The target was a bacterial DUF4286 domain-containing protein.

Target sequence: MIGGVVLYVVSCAFTDPAVAEAWVAWLRDGHLAEVCAAGARDAQVFRIDGDALRYDVHYRFGSRAAFERYLAEAAPRLRAEGLRRFPTALGLTYTRWVGEPVARVP

Starting nanobody, numbered sequentially along the chain: QVQLVESGGGLVQAGGSLRLSCAASGSISRIVTMGWYRQAPGKERELVAAIVPLLDFIYYADSVKGRFTISRDNAKNTVYLQMNSLKPEDTAVYYCAAHLAGVRQRYWGQGTQVTVSS

Predicted structure:
């Protein structure tokens, strides 16, 4: 069932480290749990190496169907809440992508 | 344009306390974050504490949690850093910084020296 899992990545770059810390705290203190309640199997936040102040949030969904339900039913509300709480004028830039596993070594 | 003026640095023995002040002037209505960075000789400038009033959020670096407190006086457009239980490792130039809405560049003060002796 490796091919059933969907990786959903939300990447955010910041110009302001304090805003980035507030954003990570917001994720930790509630938002990650909300996405998991809406169908994600788990969530992990990575600080990405490099010059840019960038974080990736990795959500794993147990199936494409679970991911598509999340996108249809929960994502619009949760994205709107995020944009309301962290307006882009605070220096946030989002990118998103989706993938499925194609190989693995234990 | 914003100007930031730090004060309150000095020499103190380990275990002592200092209070830093940073007064902001100019286009202060656009300030979204104020905070304190520090730079020790030969090291990179690091974020120590910051306040983001719009988000009702305060950040502290792990190395200062429980010892430093950042606060803000909105009427005076001033932030403070109360530094307690100071260690020699806290020795650095401390810089006030501000971020403005829609501006990528940070505004910096000139810095104030804090020296903690053994």
């Amino acid at each position: 069932m490796i091919g059933g899992v969907v990786l959903y990545v939300v990447s955010c770059a910041f110009t302001d480290p304090a805003v980035a810390e507030a954003w990570v705290a917001w994720l930790r203190d509630g938002h990650l749990a909300e996405v998991c309640a809406a169908g994600a199997r788990d969530a992990q936040v990575f600080r990405i190496d490099g010059d840019a102040l960038r974080y990736d949030v990795h959500y794993r969904f147990g199936s494409r169907a679970a991911f598509e339900r999340y996108l249809a039913e929960a994502a619009p509300r949760l994205r709107a809440e995020g944009l309301r709480r962290f307006p882009t004028a605070l220096g946030l830039t989002y990118t998103r992508w989706v993938g499925e596993p194609v190989a693995r070594v234990p | 344009q914003v100007q930031l003026v730090e004060s309150g640095g000095g020499l103190v023995q380990a275990g002592g306390s200092l209070r830093l002040s940073c007064a902001a002037s100019g286009s202060i209505s656009r300030i979204v974050t104020m905070g304190w960075y520090r730079q020790a000789p030969g090291k990179e400038r690091e974020l120590v504490a910051a306040i983001v009033p719009l988000l009702d959020f305060i950040y502290y670096a792990d190395s200062v949690k429980g010892r430093f407190t950042i606060s803000r006086d909105n009427a005076k457009n001033t932030v403070y850093l109360q530094m307690n239980s100071l260690k020699p490792e806290d020795t650095a130039v401390y810089y006030c910084a501000a971020h403005l809405a829609g501006v990528r560049q940070r505004y910096w003060g000139q810095g104030t020296q804090v020296t903690v002796s053994s």

Binding was never measured, and every structure and outcome described here is a computed prediction.

The first round made Q105->S in the nanobody's CDR3, and the variant was predicted to bind about as well as the starting design. Neither the glutamine nor the shorter serine made a lasting contact with the target, so there was probably little to gain or lose. The starting design was retained.

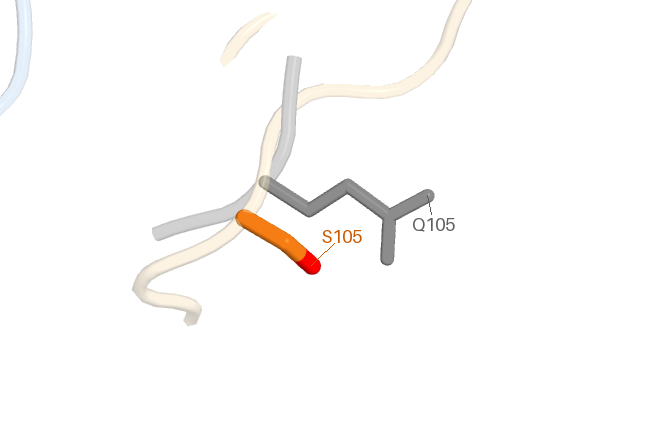
Q105->S is shown with the old side chain in gray and the new one in orange; target residues, blue in the close-ups, are too distant to appear here. Only one of the repeated predictions is pictured each time, with dashes for its possible hydrogen bonds; only those that persist from model to model count as bonds in the text.

The second round tried A101->I, also in CDR3, and predicted binding became far better. The alanine had only grazed A89, in a loop of the target, whereas the isoleucine packed against it. A larger, branched hydrocarbon plausibly bridged a gap that a methyl group could not. Contacts also appeared elsewhere, between binder L55 and target V19 and between binder R104 and target T15. This became the best design so far.

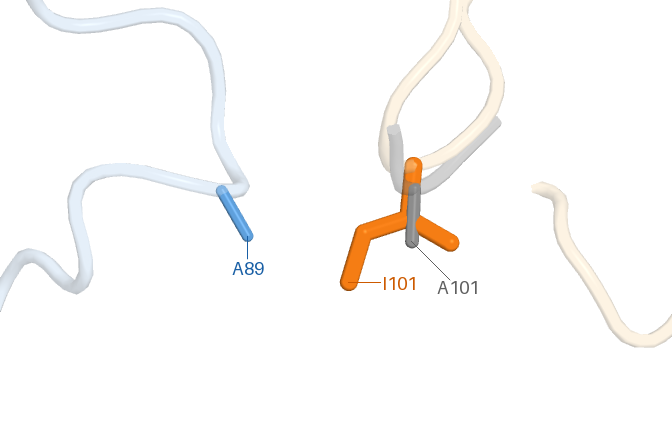
A101->I is shown beside target A89.

Next came V52->S/F57->Y/R104->Y, which was predicted to bind far worse and was discarded. In the parent's CDR2, V52 had rested on target A18 and F57 on target E21 and A22, all in one helix, while R104 in CDR3 lay against target T15. The variant could not be placed reliably on the target, so its contacts were unknown. Bringing hydroxyl groups up to an alanine-rich surface may have been costly, but no single substitution could be blamed.

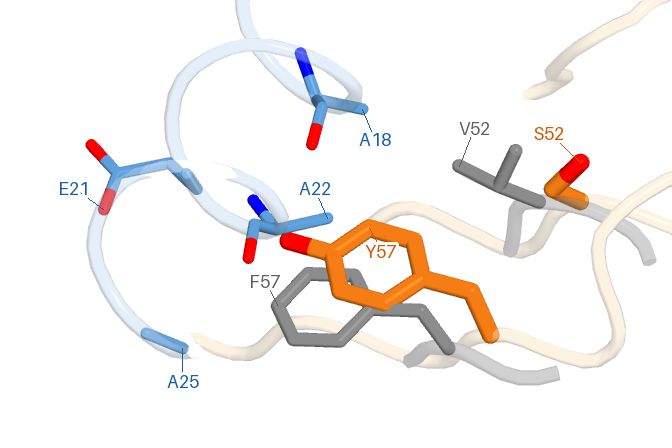
F57->Y and V52->S are overlaid on the earlier design's pose, with target A18, E21, A22 and A25.

With H99->K/G102->N/R104->K/Q105->S, predicted binding was essentially unchanged. Binder H99 had packed against target D16; the lysine kept that contact and also leaned on target T15 and hydrogen-bonded to it. Meanwhile, binder K104 only brushed T15, where the arginine had packed, so gain and loss may have cancelled. Binder N102 preserved the glycine's hydrogen bond to target A89, which ran from backbone to backbone and did not involve the side chain. None of these substitutions was carried forward.

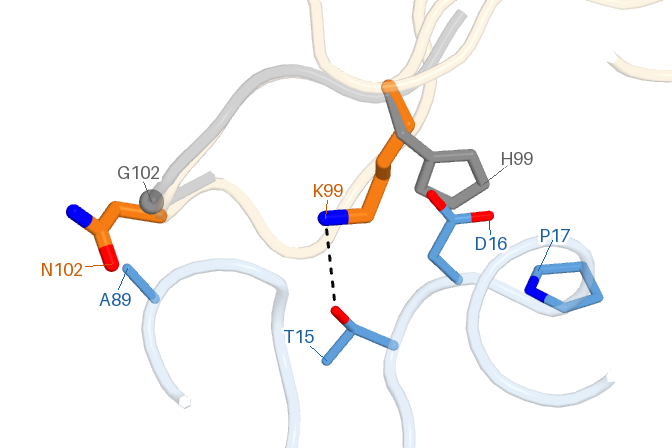
H99->K and G102->N are shown with target T15, D16, P17 and A89.

The fifth round combined V32->R/F57->L/H99->V, giving a nanobody expected to bind far worse. The original residues had spanned the site, with V32 on target L90, F57 on target E21 and A22, and H99 on target D16. No dependable arrangement of the complex emerged afterwards. A charge beside a leucine, the loss of a flat ring against the helix, or a nonpolar group beside an aspartate could each have contributed. The variant was dropped.

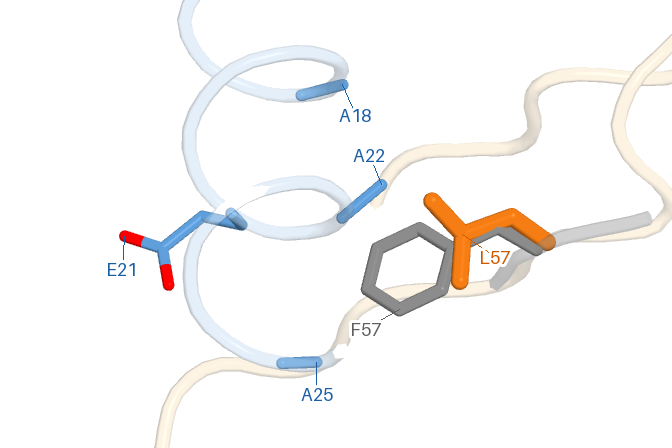
F57->L is superimposed on the earlier design's pose, near target A18, E21, A22 and A25.

A50->S/L54->N/Y59->F, all in CDR2, followed and was predicted to bind far worse than the best design so far. Binder A50 had lightly touched target A18, L54 had lain against target L90, and Y59 against target E21. The variant had no trustworthy pose from which to read new contacts. It put polar groups next to nonpolar partners and removed a hydroxyl near a glutamate, any of which might have spoiled the match. It too was set aside.

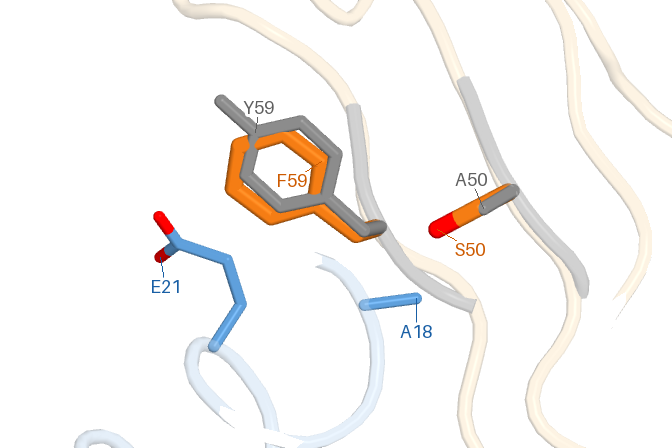
Y59->F and A50->S are laid onto the earlier design's pose, with target A18 and E21.

The seventh round tested R106->L alone, with no appreciable effect on predicted binding. The arginine had packed against target P17, and the leucine settled on target D16 instead. Binder T33 gained contact with target A18, and framework Y37 with target P17. Binder L55 exchanged target V19 for R85, and binder R104 let go of target T15. These shifts apparently balanced out, and the substitution was not adopted in this round.

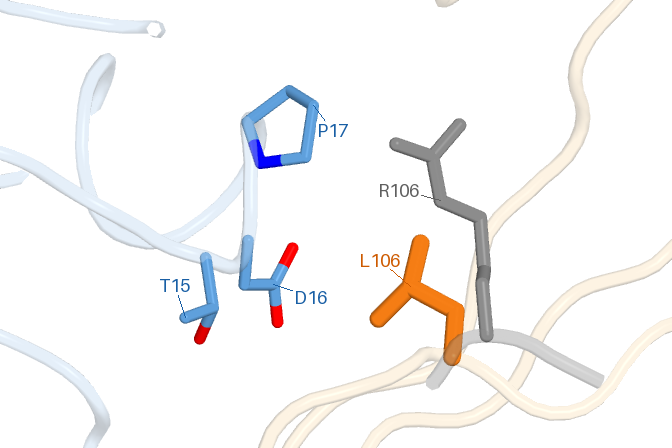
R106->L is shown beside target T15, D16 and P17.

The eighth round introduced T33->A/L54->I/L55->F/F57->Y, and the prediction was for far worse binding. Binder T33 had hydrogen-bonded to target D16, which an alanine side chain cannot do. In CDR2, L54 had touched target L90, L55 had nestled among target V19, F86 and L90, and F57 had covered target E21 and A22. The variant's position on the target was uncertain, so the missing hydroxyl at 33 and crowding from the larger residues at 55 and 57 remained only candidate explanations. The best design so far still carried A101->I alone.

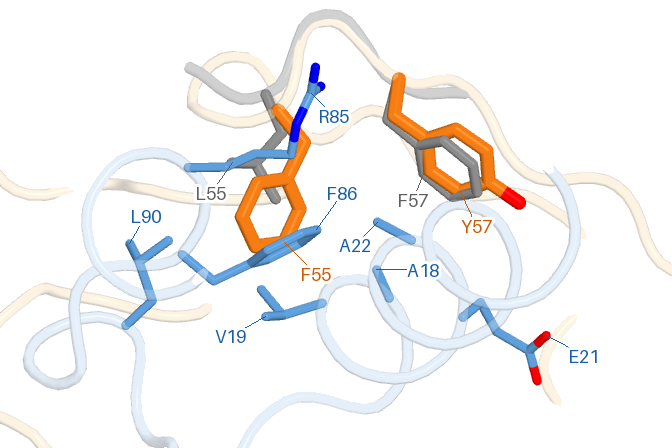
L55->F and F57->Y are overlaid on the earlier design's pose, among target residues including V19, E21, A22, F86 and L90.

The ninth round made H99->G/V103->A/R106->L in CDR3, and this variant was predicted to bind better. Glycine kept only a trace of the histidine's contact with target D16, while L106 packed there in place of the arginine's contact with target P17. A103 just reached target T15, where the valine had had no steady partner. Binder T33 and A50 now pressed on target A18, and binder Y37 on target P17, although binder L55 lost target V19 and L90, and binder R104 lost target T15. Since R106->L alone had been neutral, the gain seemed to need at least one of its companions, perhaps to seat the nanobody more closely at the start of the helix. All three substitutions were carried forward.

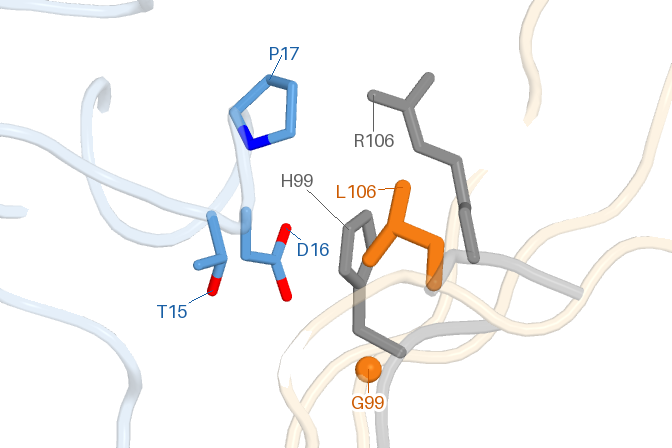
R106->L and H99->G are shown with target T15, D16 and P17.

The reversal L106->R came next and was predicted to bind worse. The arginine gave up the leucine's packing on target D16, returned to target P17 and hydrogen-bonded to the backbone of target T15, while binder A50 lost its packing against target A18. The new hydrogen bond apparently did not repay those losses, perhaps because a long, charged side chain is costly to immobilize and strip of water. Leucine was kept, favored in this background although it had made no difference in the earlier one.

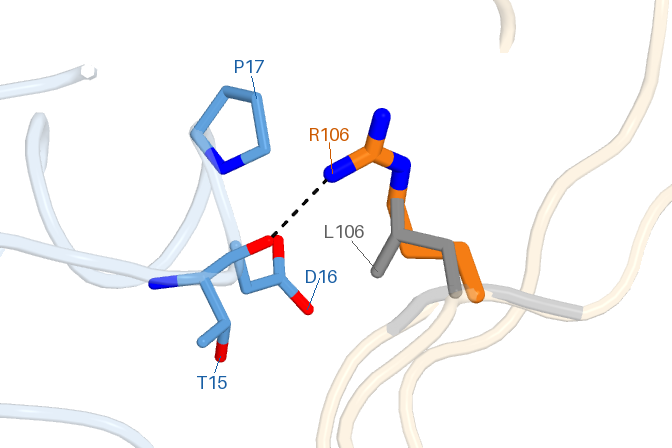
L106->R is shown next to target T15, D16 and P17.

In the eleventh round, A50->K/L55->R/Y59->M/L106->V made predicted binding far worse and was rejected. Binder A50 had sat against target A18, L55 against target R85 and F86, Y59 against target E21, and L106 against target D16. No convincing complex was obtained for the variant. Lysine may have been too long for the alanine's space, and arginine at 55 would have brought a positive charge toward the target's own R85, but neither effect was isolated.

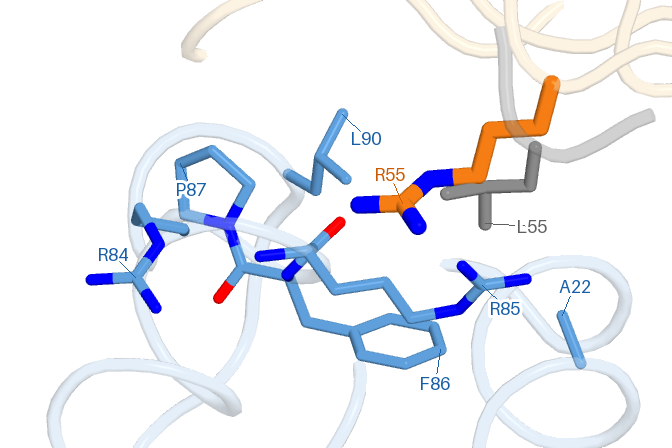
L55->R is superimposed on the earlier design's pose, with target A22, R84, R85, F86, P87 and L90.

T33->P/A50->L/I101->L was then tried, and it was expected to bind far worse. Binder T33 had hydrogen-bonded to target D16 and packed on both D16 and A18; A50 had also met target A18, and I101 target A89. The new contacts could not be assigned with confidence. Proline lacks the hydroxyl and restricts the backbone, and leucine at 50 may have crowded the helix, so either offered a plausible cause. The best design so far was unchanged.

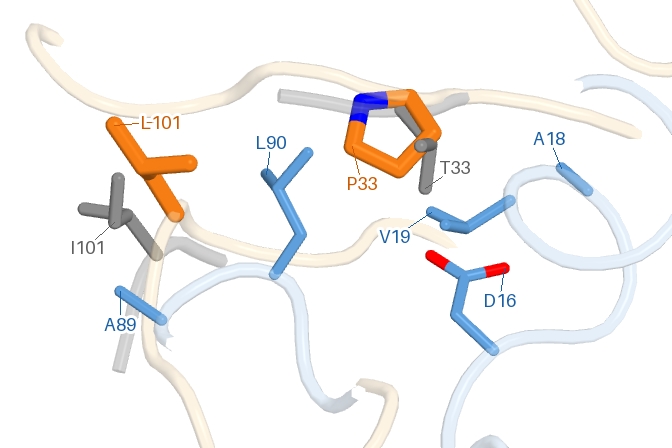
T33->P and I101->L are laid onto the earlier design's pose, with target D16, A18, V19, A89 and L90.

The thirteenth round brought T33->S/A50->I/Y59->F/G102->V, for which modelled binding was far worse. Much survived locally: S33 hydrogen-bonded to target D16, I50 packed on target A18, F59 stayed on target E21, and V102 kept the backbone bond to target A89. However, the serine lacked the threonine's packing on D16 and A18. The binder's framework residues Y37 and L47 also lost target P17, which binder L106 picked up, and binder L55 lost target R85. The bulkier residue at 50 may have held the framework away from the target, though the other substitutions could have shared responsibility. The variant was not kept.

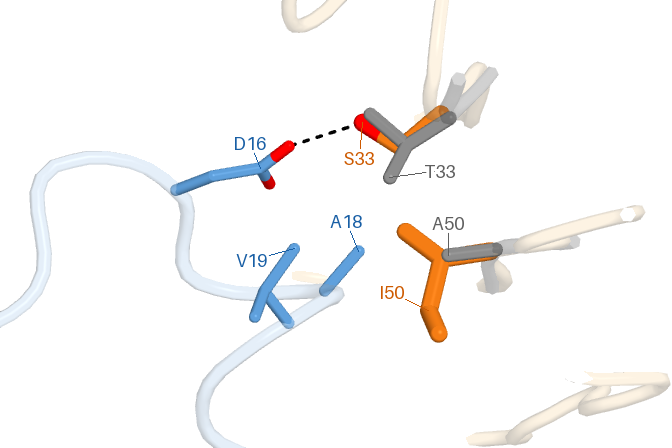
T33->S and A50->I are shown with target D16, A18 and V19.

On its own, I101->L was predicted to bind much like the best design so far. Leucine packed against target A89 just as isoleucine had, suggesting that nonpolar reach mattered more here than the position of the branch. This also made it an unlikely sole cause of the twelfth round's result. Isoleucine stayed.

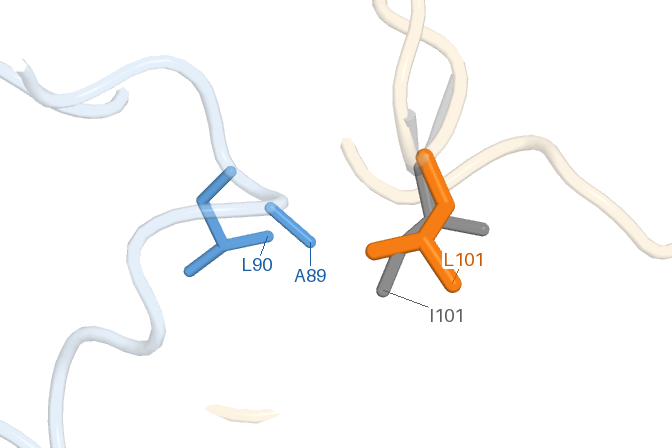
I101->L is shown beside target A89 and L90.

R30->S, in CDR1, left predicted binding about where it was. Neither residue engaged the target in any sustained way, which probably explained why removing a positive charge mattered so little. The arginine was retained.

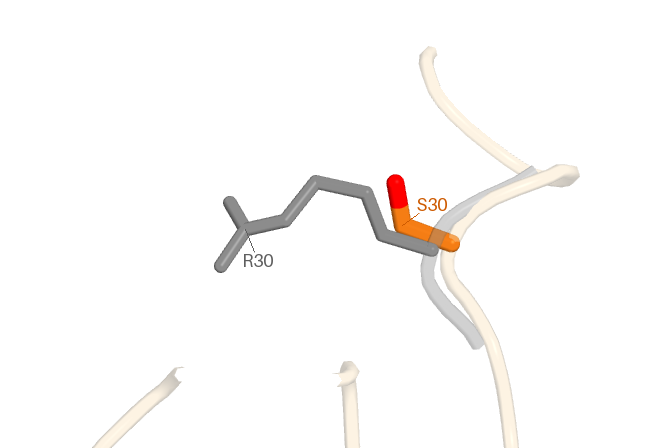
R30->S is shown with no target residue near enough to be drawn.

The sixteenth round combined I28->V/T33->S/L54->I/G99->H, and the result was predicted to bind better. The restored H99 hydrogen-bonded to target D16 and packed against both D16 and L90, linking the two target loops. S33 kept its hydrogen bond to D16 while giving up the threonine's packing on D16 and A18. I54 reached target L90, which the leucine had not steadily touched in the parent, and binder L55 regained L90 as well. Binder position 28 had no stable contact before or after.

There were losses too, as binder A50, L55 and F57 parted from target A18, R85 and A25, respectively. Fuller enclosure of target L90 and the histidine's hydrogen bond plausibly outweighed them, although no substitution could be credited alone. T33->S and L54->I had each appeared in combinations predicted to bind far worse, so those results had not ruled them out. This variant became the best design so far.

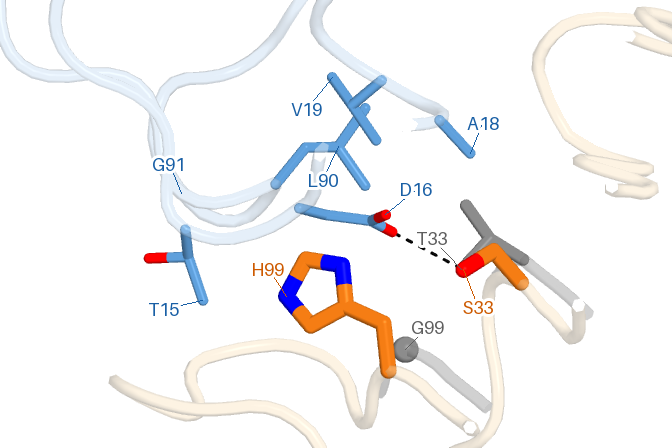
G99->H and T33->S are shown with target T15, D16, A18, V19, L90 and G91.

R30->S was then repeated on this background, and predicted binding again held level. As before, neither arginine nor serine found a steady partner on the target, and the substitution was left out.

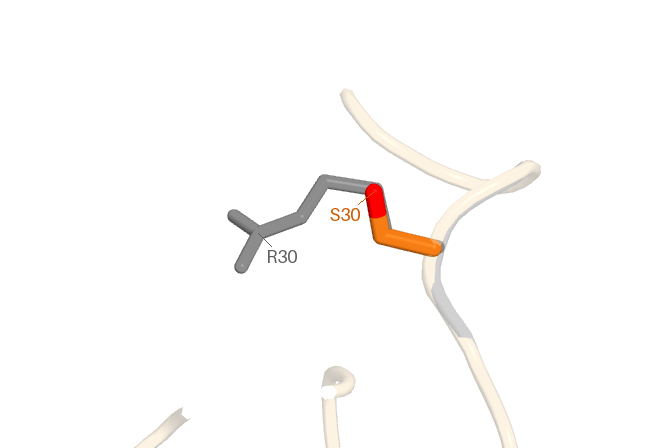
R30->S is shown without target residues, none being within drawing range.

The best design overall was the one from the sixteenth round, predicted to bind far better than the starting nanobody. It carried I28->V/T33->S/L54->I/A101->I/V103->A/R106->L, with position 99 back at its original histidine.

Final sequence: QVQLVESGGGLVQAGGSLRLSCAASGSVSRIVSMGWYRQAPGKERELVAAIVPILDFIYYADSVKGRFTISRDNAKNTVYLQMNSLKPEDTAVYYCAAHLIGARQLYWGQGTQVTVSS

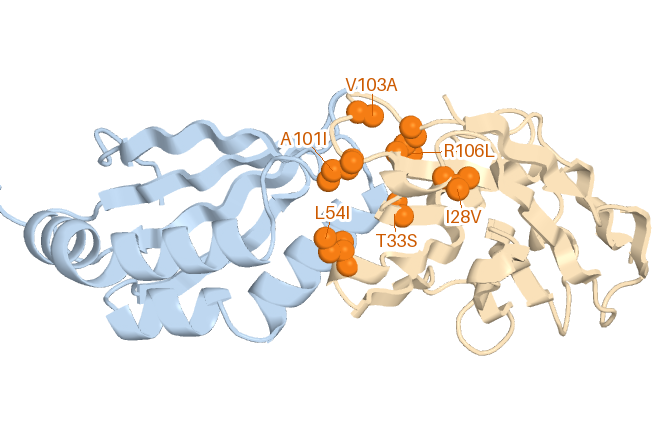
The whole final complex is shown with the target in pale blue, the binder in pale orange and the side chains that differ from the start as orange spheres.

Taken together, the predictions favored a mostly nonpolar binding face with hydrogen-bond partners for target D16. A small hydroxyl-bearing residue at binder position 33, serine or threonine, supplied such a bond in every retained design. Histidine at 99 joined it in the final design, though that position also tolerated lysine and glycine in combinations, and leucine at 106 packed alongside. At the target's A89 and L90 loop, the clearest preference was for isoleucine or leucine at binder position 101, next to a backbone hydrogen bond from 102. Aliphatic binder residues at 32, 54 and 55 surrounded target L90, with 55 also reaching target F86. Along the target helix from P17 to A22, the favored binder had framework Y37 and L47 on P17, a small alanine at 50, valine at 52 on A18, and the rings of F57 and Y59 against E21, with F57 also covering A22.

The predictions disfavored combinations that put charged or polar side chains at binder positions 32, 52, 54 or 55, enlarged A50, removed the hydroxyl at 33, or altered F57 or Y59, although none of those changes was tested singly. Arginine at 106 was also disfavored in the reshaped CDR3, while serine at 30 or 105, without steady target contacts, made little difference to predicted binding.